# Shaping a nanobody against MEC-6

The starting design was a 121-residue nanobody that had no settled position on its target in the models. That target was mechanosensory abnormality protein 6 (MEC-6) from Caenorhabditis elegans.

Target sequence: DLNKRVYNHTPGPCRVLTDNYKGTAGMTYVESQKRVYITLGYGRAHDLKTKTGIAFYKTNRTDGRSQQEMYDLIEMTINWNGYEYKKEFIPTGIDSYSSSNGRVLLYVINAHPNHQCIHFFQIVESSKLNHRKAICDPSFSSLQDIAVVGPDRLFVTNMAAFGRGWAQILEFSLQTGQGAVYYYDGSKLSTAASSLIAPTGIGYDAKRRILYVGSMIRESIFAYKVAKDTTLELLYEMMLLTSPIGVFVESKTGDIWIAAHPVIHESAWHYTHPENQNIHSPSQILRIRIQEEGNSWVTTEPYANDGATISASSSVVFTDEQMLIGSSFGRLLHCDLTHSYIT

Starting nanobody: QVQLQESGGGLVQPGGSLRLSCAASGFTFSSYWMSWVRQAPGEGREWVSTITKSGDEKYYADSVKGRFTIARDNVKNTLYLLMDSLKSDDTAVYYCARDRWTEGYEEFDYWGQGTQVTVSS

However plausible they look, the structures and binding effects here were all computed, and none was measured. Each variant was built on the best design so far, called the template. Residues are numbered sequentially along each chain, without an antibody numbering scheme.

## CDR2 and the neighbouring loops

The first variant, K53Q/R98K, replaced the binder's Lys53 in CDR2 and Arg98 in CDR3, neither of which had a definable partner. It was predicted to be a weaker binder than the template. It found no dependable pose either, so contacts could not explain the decline, and both changes were dropped.

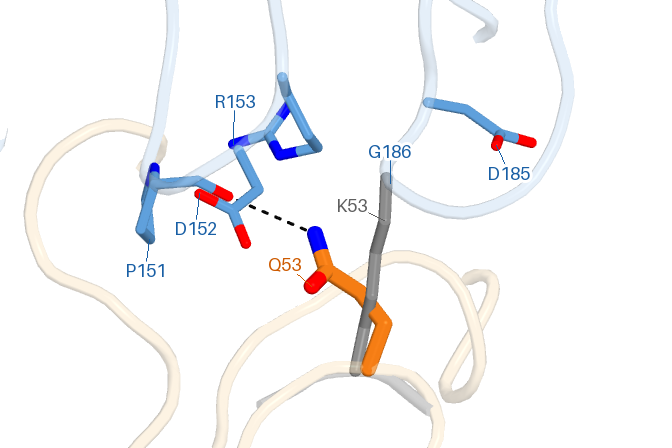
K53Q with target residues Pro151, Asp152, Arg153, Asp185 and Gly186, showing the old side chain in gray, the new one in orange and the target in blue. Throughout, dashed lines are the polar contacts of just the one model drawn; the description keeps to bonds found in a majority of the models.

S31D/K53E put acidic side chains in place of the binder's Ser31 in CDR1 and Lys53, again with no contacts to go on. There was reason to expect binding to be neither stronger nor weaker. The pose remained uncertain, and the starting design stayed as the template.

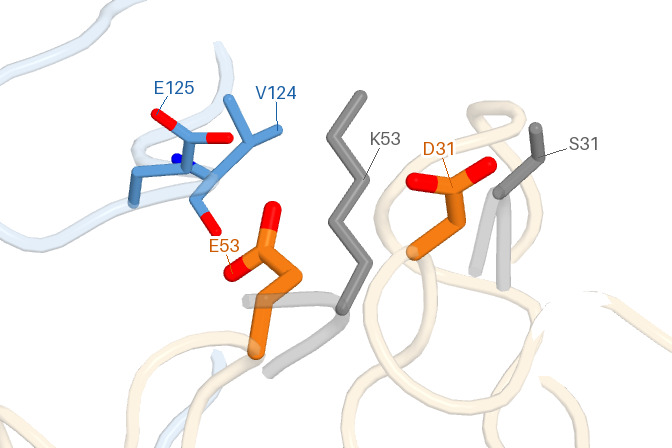
S31D and K53E with target residues Val124 and Glu125.

K53E alone reversed the charge of the same unplaced lysine. The predicted verdict was improved binding, and this variant became the template. The nanobody now had a defined pose, with its Glu53 against the target's Glu125. Like charges repel, so this contact did not readily explain the gain, and losing lysine may have mattered more than acquiring glutamate. The comparison also suggested that Asp31 had cancelled the benefit in the previous variant.

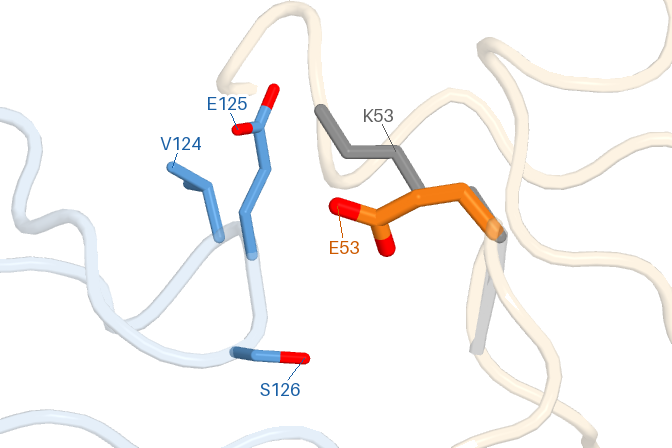
K53E with target residues Val124, Glu125 and Ser126.

## Around the target's Gly102 and Gln122

Y59V shortened the binder's Tyr59, a CDR2 residue that rested on the target's Gly102. This variant was modelled as a far weaker binder than the template, and the defined pose disappeared. Glycine leaves its backbone open to a flat aromatic ring, and a short, branched valine probably could not cover that surface.

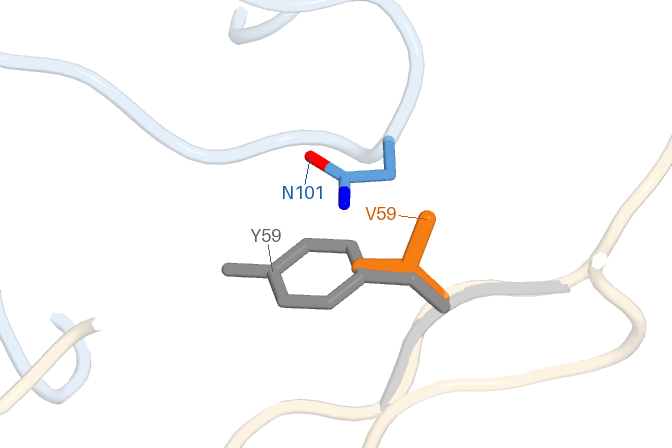
Y59V with target residue Asn101.

G104H/Y105S altered the binder's CDR3, where Gly104 made a backbone hydrogen bond to the target's Gln122 and Tyr105 grazed the same residue. There was reason to expect much weaker binding. The nanobody could no longer be placed reliably. Histidine may have disturbed a loop shape that needed glycine, or serine may have removed support from the ring, but the pair could not be separated.

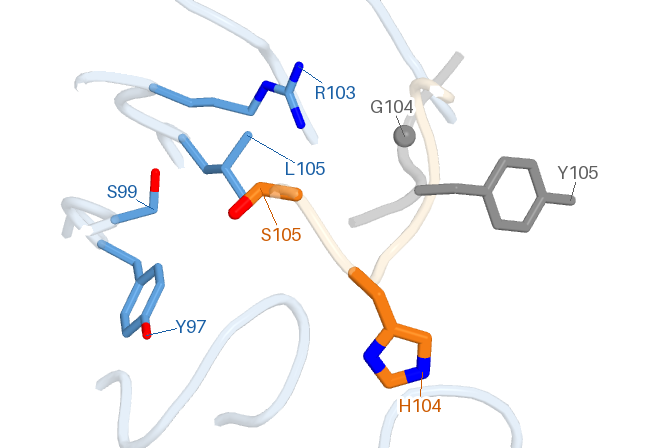
G104H and Y105S with target residues Tyr97, Ser99, Arg103 and Leu105.

## Beside the target's Glu125

S35T/E53Q changed the binder's Ser35, a CDR1 residue with no lasting target contact, and Glu53, which lay against the target's Glu125. The computed verdict was greatly improved binding, and both changes entered the template.

Gln53 kept the packing against Glu125 without the negative charge, making relief of repulsion a likely reason, although Thr35 could have contributed. The binder's Asp56 also settled against the target's Glu125 and Ser126, moving its hydrogen bond to the Ser126 backbone, while framework residue Trp47 lost touch with the target's Ser100.

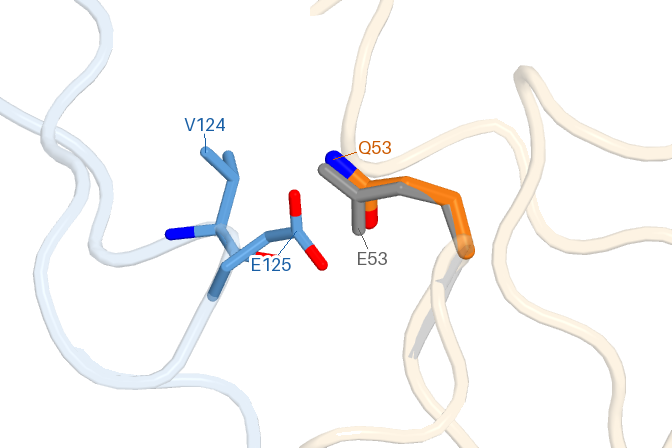
E53Q with target residues Val124 and Glu125.

T35S/K58T/K65E restored the binder's Ser35 and replaced Lys58 in CDR2 and Lys65 in the framework. None of the outgoing residues consistently touched the target. The variant was predicted to bind about as well as the template and was not kept. The new residues also stayed clear, and the binder's Glu57 lost a hydrogen bond to the target's Ser126. Thr35 thus looked dispensable, which pointed toward Gln53 as the source of the preceding gain.

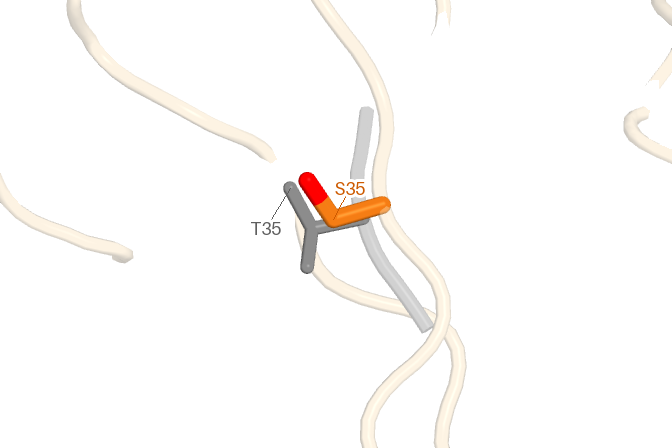
T35S, with no target residue near enough to be drawn.

## CDR2 and CDR3 across the site

S54N/Y59T/D99E/E106L changed both loops. In CDR2, Ser54 hydrogen-bonded to the target's Glu125 and Tyr59 covered its Gly102. In CDR3, Asp99 and Glu106 formed salt bridges with the target's Arg103, and Glu106 also hydrogen-bonded to the target's Ser99 and Ser100.

There was reason to expect far weaker binding, and no clear pose survived. Leucine cannot form a salt bridge, and threonine lacks the ring at position 59, as valine did. Either could have hurt, but no single change could be blamed.

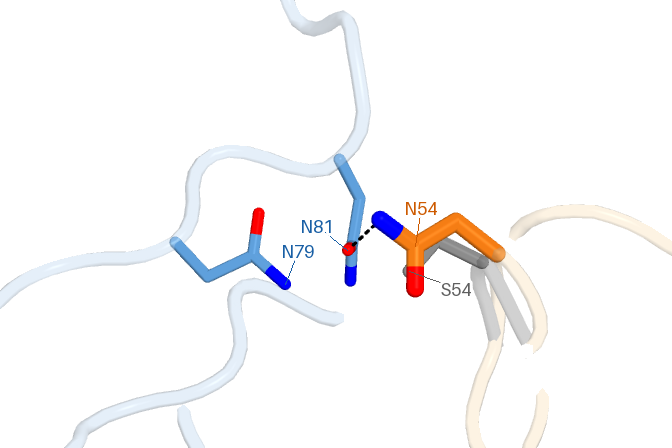
S54N with target residues Asn79 and Asn81.

## CDR1 and the rim of CDR3

S31T added a methyl group to the binder's Ser31, which had no regular partner on the target. The predicted verdict was steady binding, so the template stood. Thr31 found no partner either. In CDR3, the backbone hydrogen bond to the target's Gln122 passed from Gly104 to Trp101, and Glu106 lost its bonds to the target's Ser99 and Ser100, apparently at little net cost.

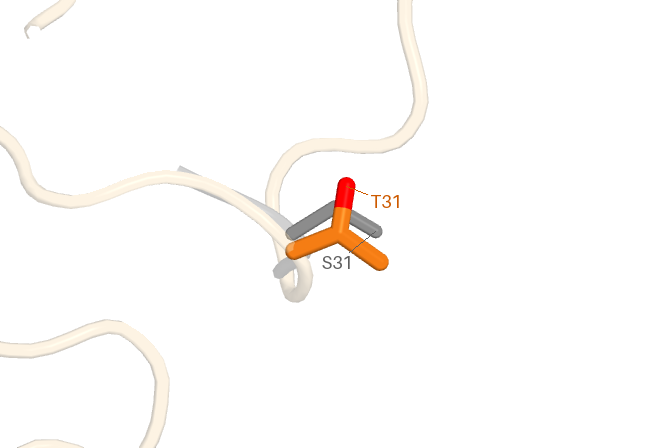
S31T, with no target residue close enough to show.

S30K placed a long, positive side chain at the binder's Ser30, also outside the contact surface. This variant was modelled as a slightly weaker binder than the template. Lys30 made no lasting contact, and the binder's Glu106 gained a hydrogen bond to the backbone of the target's Ser100, so the contacts left the small decline unexplained.

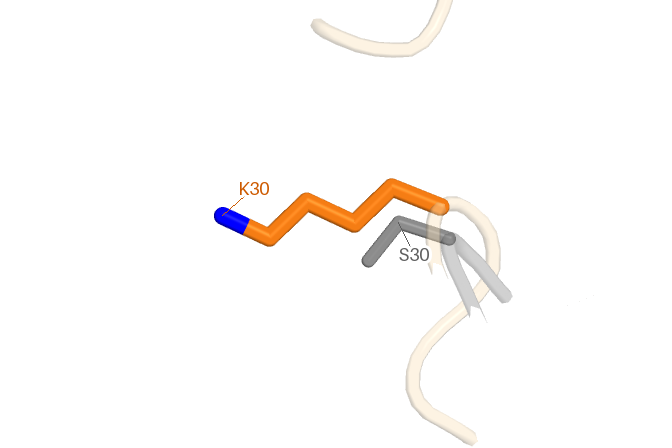
S30K, with no target residue within drawing distance.

S31T/E107D paired the change at the binder's unengaged Ser31 with a shortening of Glu107, which brushed the target's Arg103. There was reason to expect weaker binding, and the variant was set aside.

Asp107 still only brushed Arg103. The binder's Tyr59 and Trp101 gained contacts, but its Thr102, Gly104 and Glu106 lost hydrogen bonds to the target's Asn130, Gln122 and Ser99, respectively. Since S31T alone had been neutral, E107D was the likelier cause, perhaps by shifting CDR3.

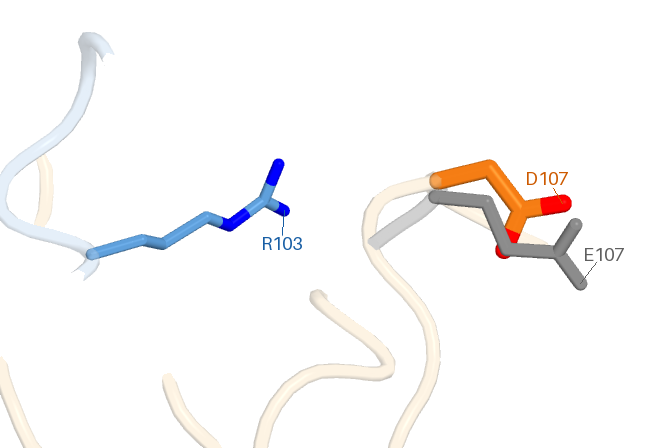
E107D with target residue Arg103.

S31T/T35S/K58T/K65E/F108Y combined four earlier changes away from the interface with one at the binder's Phe108, which lightly touched the target's Asn101 and Arg103. The computed verdict was slightly improved binding, and all five changes were carried forward.

Tyr108 formed a hydrogen bond to Asn101. The binder's Glu106 gained one to the backbone of the target's Ser100, while Gly104 in CDR3 lost its bond to the target's Gln122. The other changes had looked neutral before, so tyrosine's added hydroxyl was a plausible explanation, though F108Y was never tried alone.

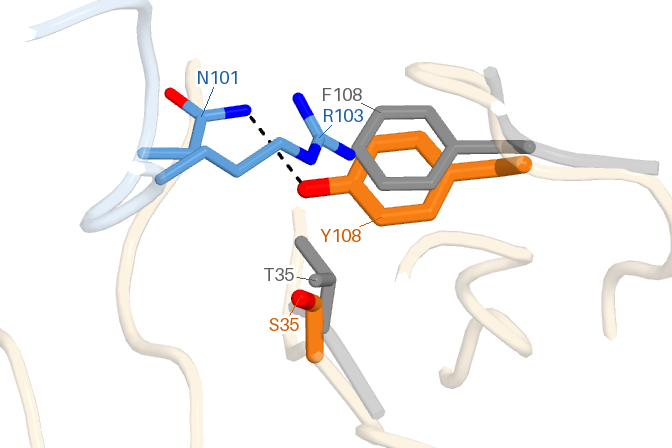
F108Y and T35S with target residues Asn101 and Arg103.

## The tryptophans over the target's strands

W33R/S54H replaced the binder's Trp33 and Ser54. Trp33, in CDR1, lay across the target's Gly102, Arg103 and Val124 and hydrogen-bonded to the Val124 backbone, while Ser54 bonded to the target's Glu125. The variant was predicted to be a far weaker binder than the template and had no reliable pose. Arginine would remove a broad ring and bring positive charge near Arg103, and histidine might not fit where serine did. Their separate effects remained unknown.

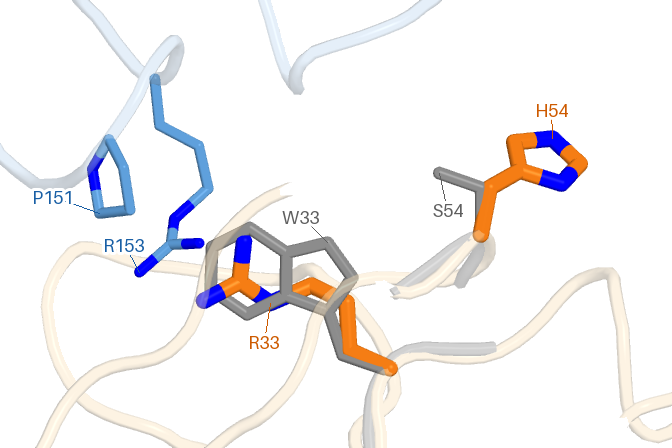
W33R and S54H with target residues Pro151 and Arg153.

W101D/E106Y changed the binder's CDR3. Trp101 nestled against the target's Arg103, Leu105, Gln122 and Val124, with hydrogen bonds to Gln122 and the Ile123 backbone. Glu106 paired with the target's Arg103 and bonded to its Ser99 and Ser100. There was reason to expect much weaker binding, and the models no longer settled on a position. The likely cause was the loss of the ring's packing, the salt bridge, or both.

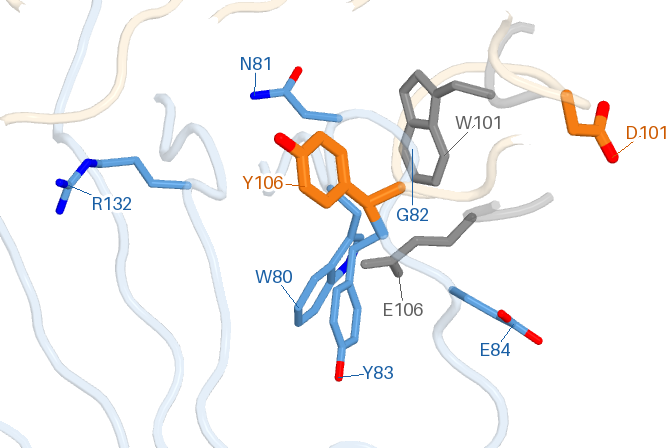
W101D and E106Y with target residues including Trp80, Tyr83, Glu84 and Arg132.

## What MEC-6 wants from a binder

The best design was the S31T/T35S/K58T/K65E/F108Y variant, which differed from the start by S31T/K53Q/K58T/K65E/F108Y. It was predicted to bind far better than the starting nanobody, through a confidently modelled interface.

Final nanobody: QVQLQESGGGLVQPGGSLRLSCAASGFTFSTYWMSWVRQAPGEGREWVSTITQSGDETYYADSVEGRFTIARDNVKNTLYLLMDSLKSDDTAVYYCARDRWTEGYEEYDYWGQGTQVTVSS

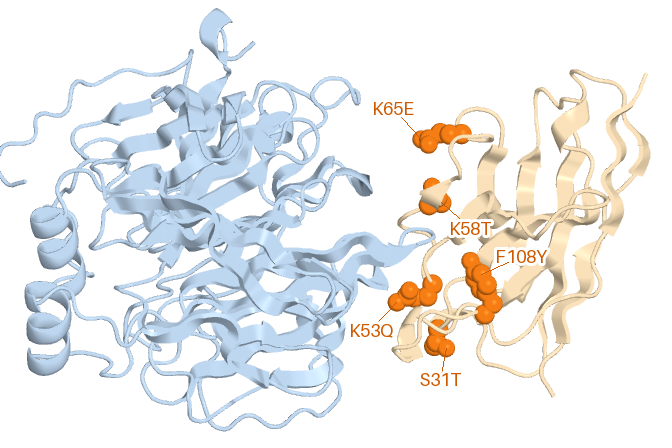
The final complex, with the target in pale blue, the binder in pale orange and side chains that differ from the start as orange spheres.

The predictions favored aromatic cover over the target's strands and loops at residues 99–105 and 122–126. The binder's Trp33 and Trp101 lay on the target's Arg103 and Val124, and its Tyr59 on the target's Gly102. Every variant that removed one of these rings lost its pose, although only Tyr59 was changed alone.

They also favored matching the local charge. The target's Arg103 took acidic partners in the binder's Asp99 and Glu106, and its Arg35 paired with the binder's Glu57. Beside the target's Glu125, the best designs carried a neutral Gln53 and a small, hydrogen-bonding Ser54. A hydroxyl on the binder's Tyr108 may have added a little, while changes away from the interface offered no clear benefit of their own.

The predictions argued against a charged residue at binder position 53, a shorter acid at 107 and replacing Gly104 and Tyr105 together. Above all, they argued against giving up the large rings that lay on the target.